# Reshaping a nanobody against a Rhodococcus LuxR family regulator

A loop glycine, with no side chain to shield its backbone, sits among acidic and hydrophobic residues on the target, a LuxR family transcriptional regulator from Rhodococcus.

Target: MTAPEVLPARTMCSPVPTLTAREEQVLTTWLVCDSKQDVAQHLFITTATVHTHLTRIRDKYHQAQRPASSKVALLVRAIEDGYCTLHDIARAIGPLNSAHAG

Starting nanobody: EVQLVESGGGLVQPGGSLRLSCAASGFTGPPSRMSWVRQAPGKGLEWIGTITATRNTYYNPSLKSLVTISRDNSKNTLYLQMNSLRAEDTATYYCAAKVLVLIGGIPTHMEYWGQGTTVTVSS

In silico complex, binder last:
């Protein structure tokens, strides 16, 4: 939300599979959640909608000859394409320390 | 306290070369994507290219032969090398970074932009 002008969230000329903003959000949330139900709750959508988005994401990678059938494979693709870093995911899933805030 | 600061702009002659830098600070780790985007006077934004934290690099096809993007993750600095500059390359050049942040525990992509550095190609 800090762009100086209206700038496209992504470019049309990217050689990676082009994910929509919603697909990016579903992907990154899925990578830090234990279940599709958790993703659905976090994003205020249905689990069926989560499944539909994940299927579209996987199809885009398949069409690009970069298989992404498992969660681990999706993580690798997301890192390769710059949707996240391993540091991002590690920070989001949290350490075992109990920084309890209520 | 996240900042992107572009530098290296200025006046160059046609046919010349210029290297722009973008210093990134305040990020918890390297941004997952960094990009160069330019805006010529009175025109819209034009994407130049994007580099990932793993250094995969993607370019606007119309500019690919004229530019090279690199990043130094240890210095958190993004570079744009431009060659064979022409008058139509006169523009403000912006650095942008895409990062994943947690908002209410939810991963959210945030885009940060620098102030821009002006390149003028003129004899």
């Amino acid at each position: 939300m800090t762009a100086p002008e209206v700038l496209p969230a992504r470019t049309m000329c990217s050689p990676v599979p082009t994910l929509t903003a919603r697909e990016e959000q579903v992907l990154t949330t899925w990578l830090v959640c234990d279940s599709k139900q958790d993703v659905a709750q976090h994003l205020f959508i249905t689990t069926a909608t989560v499944h539909t988005h994940l299927t579209r994401i996987r199809d885009k990678y398949h069409q690009a000859q970069r298989p992404a059938s498992s969660k681990v494979a999706l993580l690798v693709r997301a890192i390769e394409d710059g949707y996240c870093t391993l540091h991002d995911i590690a920070r989001a899933i949290g350490p075992l320390n109990s920084a309890h805030a209520g | 306290e996240v900042q992107l600061v572009e530098s290296g702009g200025g006046l160059v002659q046609p046919g010349g070369s210029l290297r722009l830098s973008c210093a990134a600070s305040g990020f918890t780790g390297p941004p997952s994507r960094m990009s160069w985007v330019r805006q010529a006077p009175g025109k819209g934004l034009e994407w130049i290219g994007t580099i990932t934290a793993t250094r995969n690099t993607y370019y606007n096809p119309s500019l690919k032969s004229l530019v090279t993007i690199s990043r130094d993750n240890s210095k958190n600095t993004l570079y744009l090398q431009m060659n064979s500059l022409r008058a139509e390359d006169t523009a403000t050049y912006y650095c942008a970074a895409k990062v994943l942040v947690l908002i209410g525990g939810i991963p959210t992509h945030m885009e940060y932009w620098g102030q821009g550095t002006t390149v003028t190609v003129s004899s």

All structures and outcomes here are computed predictions, not measurements. Numbering is sequential along each chain. Substitutions are made in the template, the best binder so far.

## S32Y/H109N/E111D

S32 in CDR1 hydrogen-bonds to the target's G82 backbone. In CDR3, H109 contacts target E24, T28 and Y83, while E111 has no steady partner. What binding outcome is expected?

Prediction: Likely comparable to the template, which stays. Y32 lies against target G82, Y83 and C84, N109 grazes target E24, and binder K98 loses its salt bridge. New packing may offset lost polar contacts.

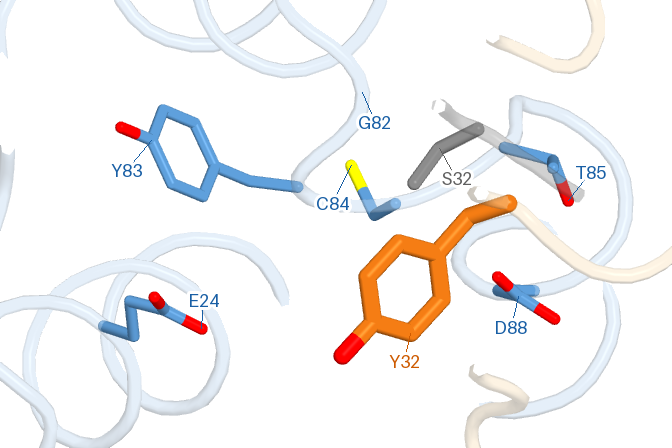
S32Y, old side chain gray and new orange, with target G82, Y83 and C84 in blue. Dashes in these pictures mark polar contacts in a single prediction; the discussion ignores those that don't recur across predictions.

## R55G/L100I

R55 in CDR2 makes no lasting contact; L100 in CDR3 rests on target T28 and D88. Does this variant hold on more tightly?

Prediction: Seemingly yes, and it becomes the template. I100 trades target T28 for C84 and keeps a backbone hydrogen bond to target R91. Its branching may fit better, though either substitution could be responsible.

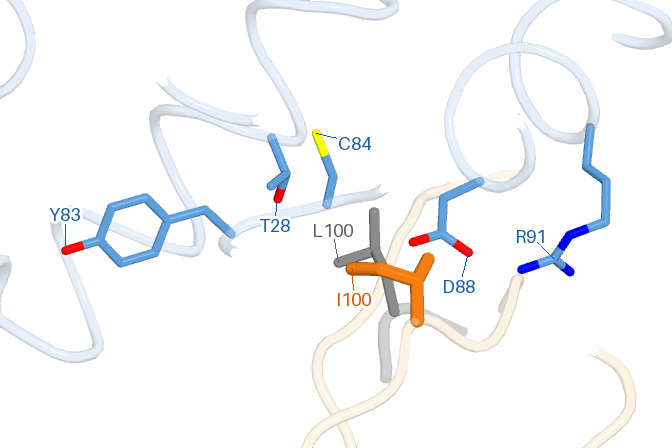
L100I with target T28, C84, D88 and R91.

## G29S/T52S

G29 in CDR1 has no regular partner; T52 in CDR2 leans on target D81 and G82. Does this give the target a stronger partner?

Prediction: Yes, a stronger one is expected, and both substitutions carry forward. S52 hydrogen-bonds to the target's E80 backbone, and S29 brushes target R91. Either contact might help.

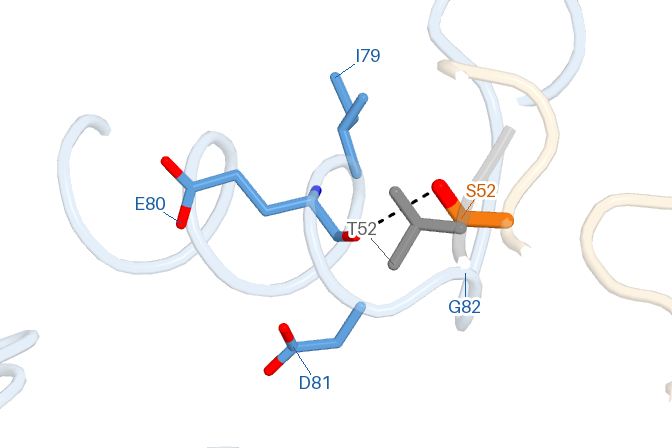
T52S with target E80, D81 and G82.

## A53S/M110K

A53 in CDR2 grazes target T85; M110 in CDR3 has no stable contact. How would affinity compare with the template's?

Prediction: Lower modelled affinity. S53 still only grazes the target, but the pose shifts and I100 leaves target C84, which may explain the loss.

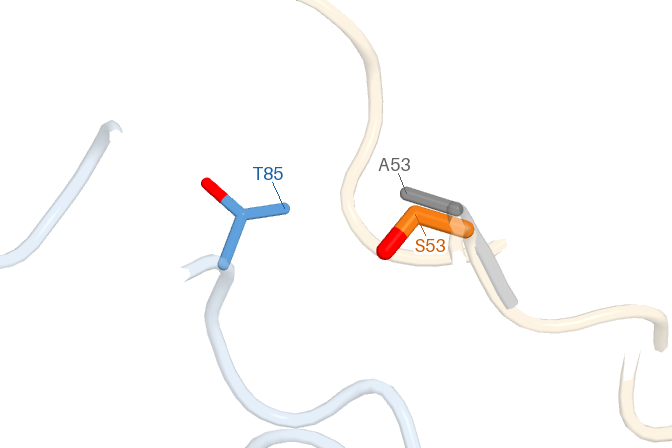
A53S beside target T85.

## I100D/P107I

In CDR3, I100 meets target C84 and D88, and P107 meets target T28 and V32. Where should this variant rank?

Prediction: Far below the template, with no reliable pose. Aspartate may be repelled by target D88, and removing proline may loosen the binder loop.

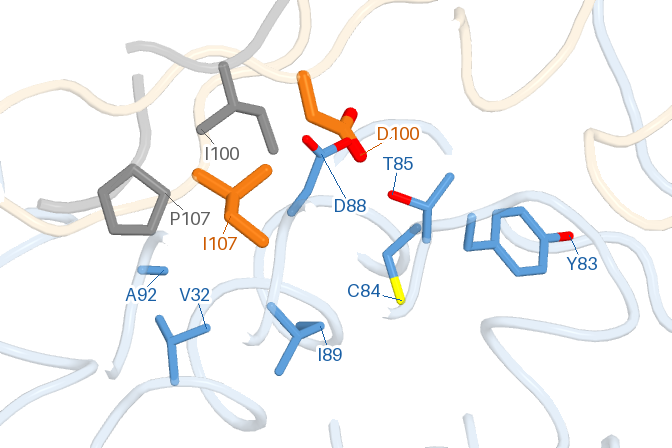
I100D/P107I with target V32, C84 and D88.

## R33E/I100A

R33 in CDR1 now forms a salt bridge with target E24 and contacts target G82 and Y83. I100 covers target C84 and D88. What should happen to binding?

Prediction: Likely much impaired, with no dependable placement. Charge reversal near target E24 and reduced hydrophobic bulk are both plausible causes.

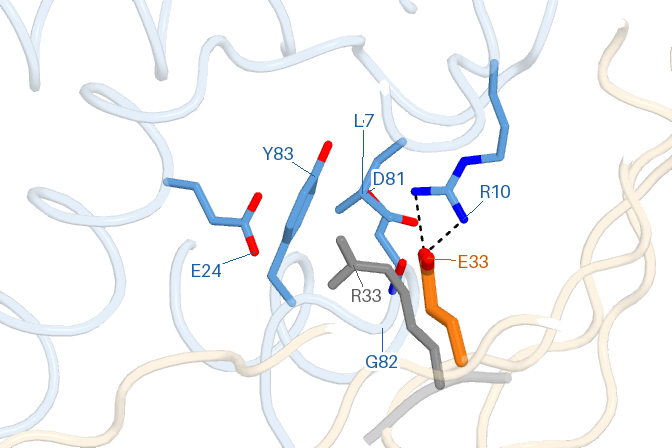
R33E with target E24, G82 and Y83.

## R33L/S52K/L102I

R33 pairs with target E24, S52 bonds to target E80, and L102 in CDR3 lies against target R91 and A92. Does the grip tighten?

Prediction: Seemingly not; the modelled grip loosens greatly and the pose is uncertain. Leucine cannot reproduce arginine's polar bonds, and lysine may crowd position 52.

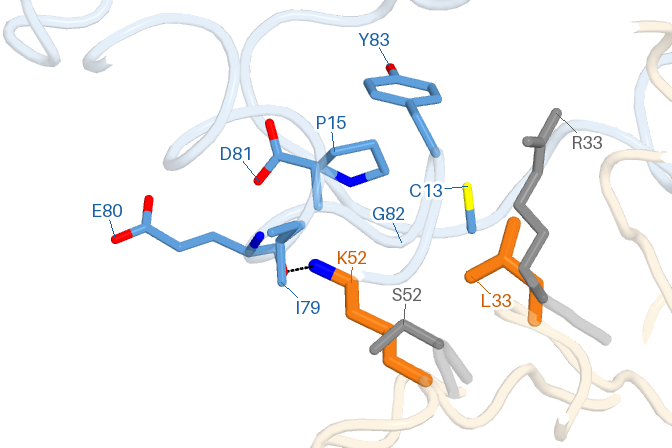
R33L and S52K with target E80, D81, G82 and Y83.

## L102W/I106Q

L102 touches target R91 and A92, while I106, also in CDR3, rests on target H42. Is the variant a stronger partner?

Prediction: No, a far weaker one is expected. W102 also reaches target V32, which binder P107 loses, and Q106 bonds to the target's H42 backbone. Tryptophan may displace the proline, so added contacts need not help.

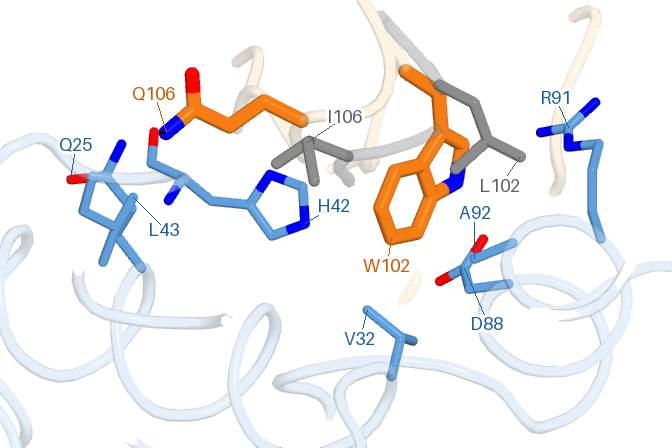
L102W/I106Q with target V32, H42, R91 and A92.

## S29F/T54V

S29 just reaches target R91, and T54 in CDR2 skims target I79 and E80. With only these substitutions, how would affinity compare?

Prediction: Much lower computed affinity, without a trustworthy pose. Such light contacts do not explain this, though phenylalanine might distort CDR1.

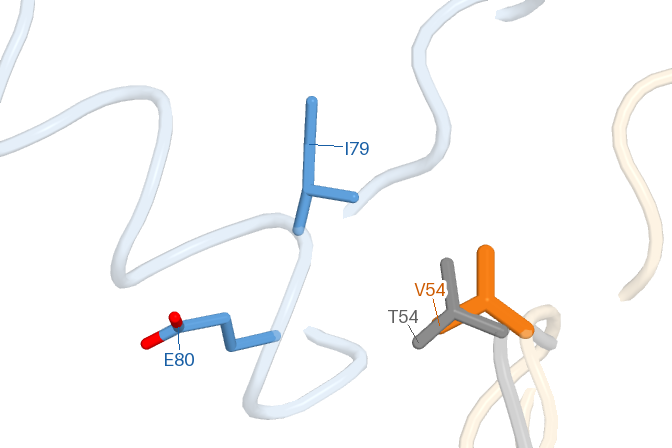
T54V, overlaid on the template's pose, with target I79 and E80.

## S29G/Y58L

S29 brushes target R91. Y58 in CDR2 rests on target V16 and hydrogen-bonds to the target's D81 backbone. How does this variant rank?

Prediction: Below the template. G29 has no steady contact, and L58 retains target V16 but lacks the hydrogen bond. Losing tyrosine's hydroxyl may matter, as may reverting position 29.

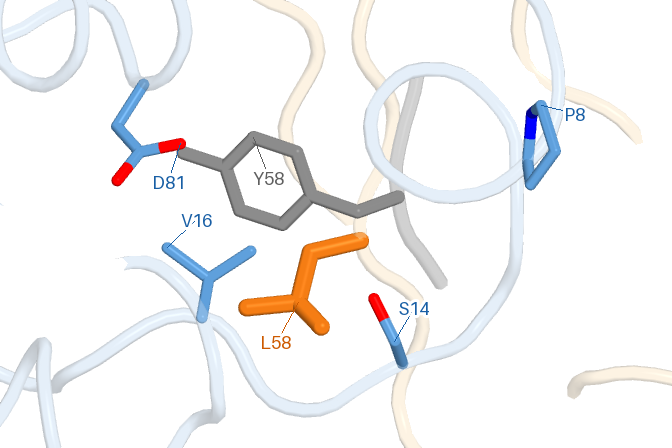
Y58L with target V16 and D81.

## S32Y/A53Y

S32 bonds to the target's G82 backbone, and A53 lightly meets target T85. What is the expected effect?

Prediction: Likely severely impaired binding. Y32 contacts target Y83 and C84, and Y53 target T85, but positions 32 and 52 lose their hydrogen bonds. The rings may push the binder out of register.

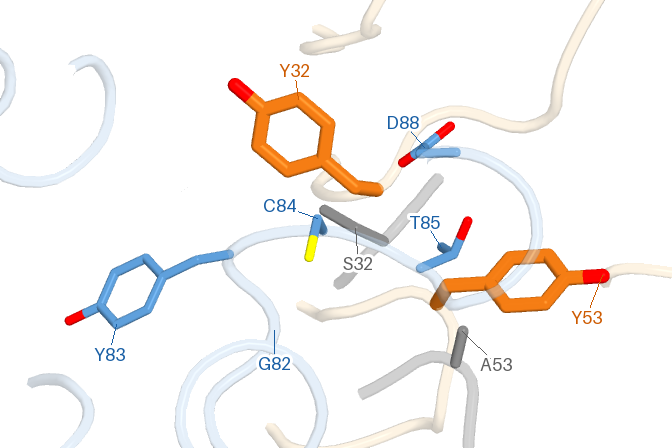
S32Y/A53Y with target G82, Y83, C84 and T85.

## S52N/L102F

S52 bonds to the target's E80 backbone; L102 sits against target R91 and A92. Does this variant hold more firmly?

Prediction: Seemingly not; its computed hold weakens sharply. N52 keeps the bond, but binder N56 loses its own to target E80, and F102 exchanges target R91 for D88. Extra bulk may unseat both loops.

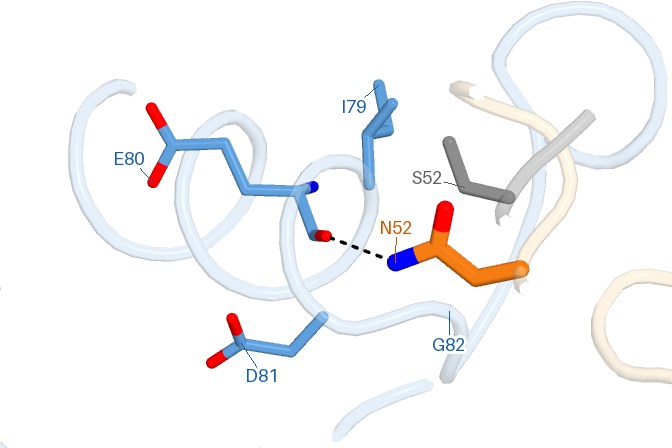
S52N with target E80 and G82.

## T54N/K98Y/H109N

T54 skims target I79 and E80. In CDR3, K98 forms a salt bridge with target E24, while H109 touches that glutamate and bonds to target T28. Does the target gain a stronger partner?

Prediction: Yes, a stronger one as modelled, and the new template. Both asparagines make only faint contact and Y98 nothing steady, yet I106 gains target T29 and the P107 backbone bonds to target T28. The benefit may come indirectly, through better seating of CDR3.

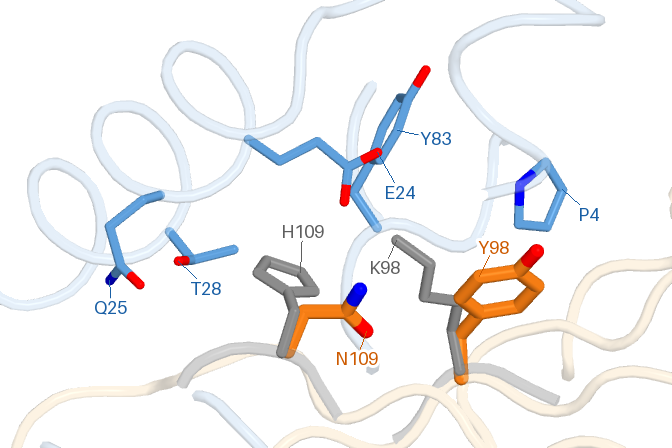
K98Y and H109N with target E24, Q25 and T28.

## R33S/N56G/Y58R

R33 pairs with target E24. In CDR2, N56 and Y58 bond to the target backbone at E80 and D81. How would this version's affinity compare?

Prediction: Far lower expected affinity, with an unresolved pose. Removing several polar anchors together probably costs too much.

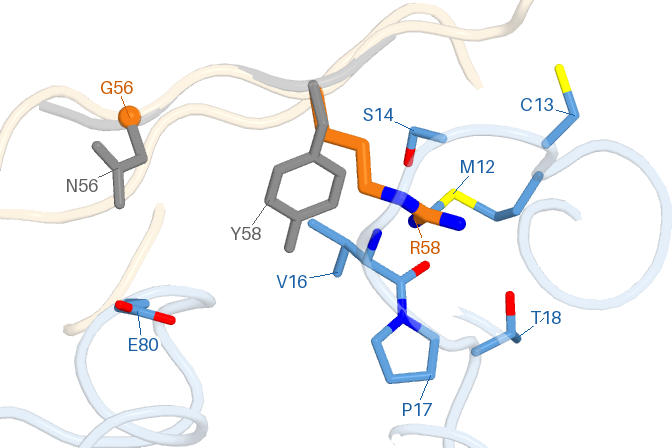
N56G and Y58R, overlaid on the template's pose, with target M12, V16 and E80.

## S52K/P107Q

S52 bonds to target E80, and P107 nestles among target T28, V32 and A92. Where does this variant stand?

Prediction: Far below the template, with no convincing placement. Lysine may be too long, and glutamine lacks proline's rigid, nonpolar ring.

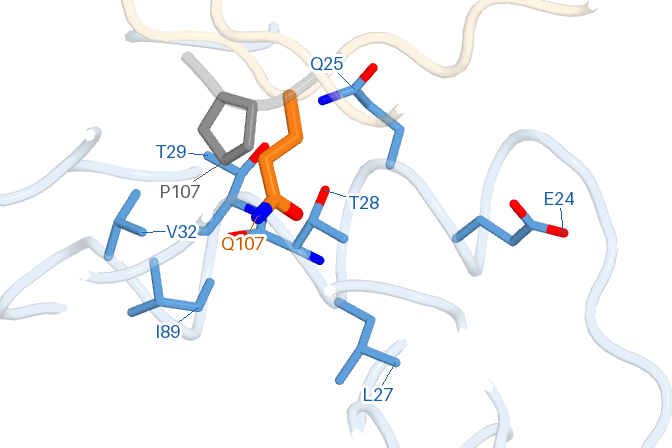
P107Q, overlaid on the template's pose, with target Q25, T28 and V32.

## S52T/N54V

S52 bonds to the target's E80 backbone, and N54 brushes target I79 and E80. How should binding respond?

Prediction: Likely comparable, so the template stays. T52 gives up that bond and leans on target D81 and G82, while V54 grazes target I79. Binder Y58 now bonds to the target's E80 backbone, perhaps compensating.

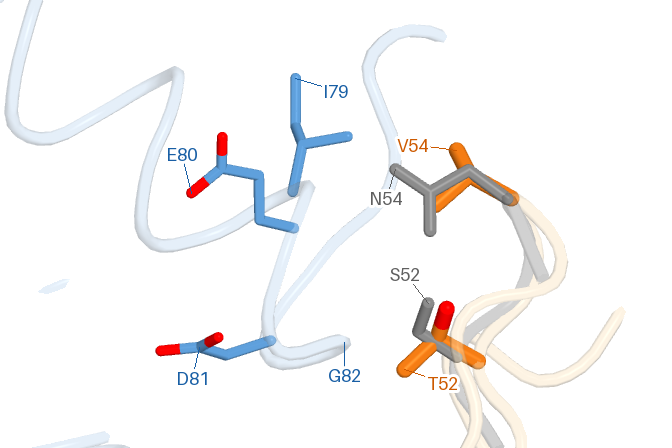
S52T/N54V with target I79, E80, D81 and G82.

## R33Y/N56Y

R33 engages target E24, G82 and Y83, and N56 bonds to the target's E80 backbone. Is the grip any tighter?

Prediction: Seemingly not; the predicted grip is far looser and the pose undetermined. Tyrosine cannot supply the salt bridge, and the rings may crowd the target loop.

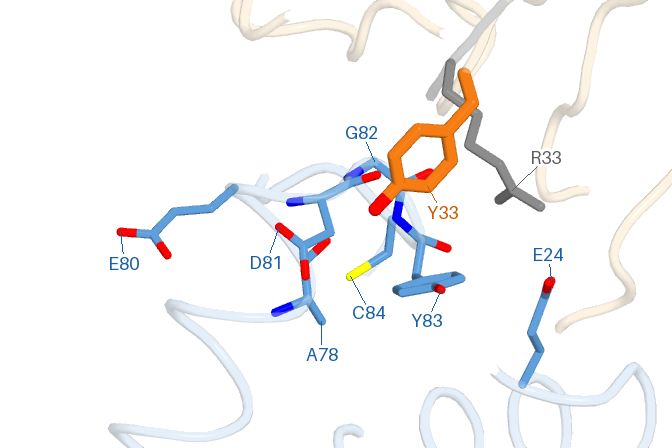
R33Y, overlaid on the template's pose, with target E24, G82 and Y83.

## What the target wants

The best design carries G29S/T52S/T54N/R55G/K98Y/L100I/H109N. It is predicted to bind far better than the start, with a confidently modelled interface.

Final nanobody: EVQLVESGGGLVQPGGSLRLSCAASGFTSPPSRMSWVRQAPGKGLEWIGTISANGNTYYNPSLKSLVTISRDNSKNTLYLQMNSLRAEDTATYYCAAYVIVLIGGIPTNMEYWGQGTTVTVSS

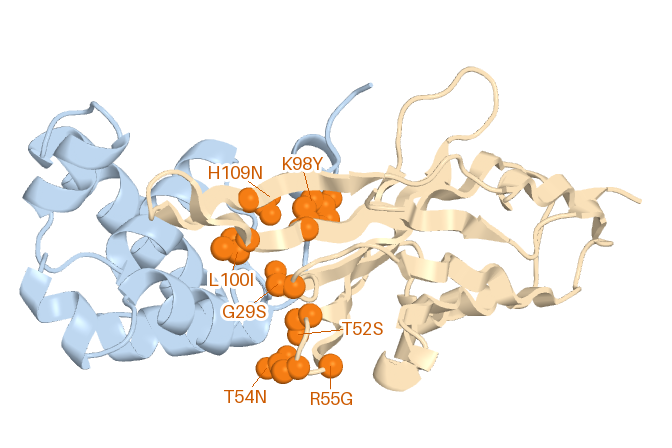
The final complex, target pale blue and binder pale orange, with substituted side chains as orange spheres.

The predictions favor hydrogen bonds to the target backbone from E80 to G82, supplied by binder S32, R33, S52, N56 and Y58, with threonine also tolerated at 52 alongside N54V. R33 additionally pairs with target E24. Every variant replacing it fares far worse, although none changes it alone, whereas the K98 salt bridge appears dispensable.

In CDR3, they favor aliphatic side chains: I100 against target C84 and D88, L102 against target R91 and A92, I106 against target T29 and H42, and P107 against target T28 and V32.

They disfavor variants with acids at binder positions 33 or 100, lysine at 52, aromatic rings at 102, or a replacement for P107. Because the substitutions come in groups, each of these preferences remains an inference.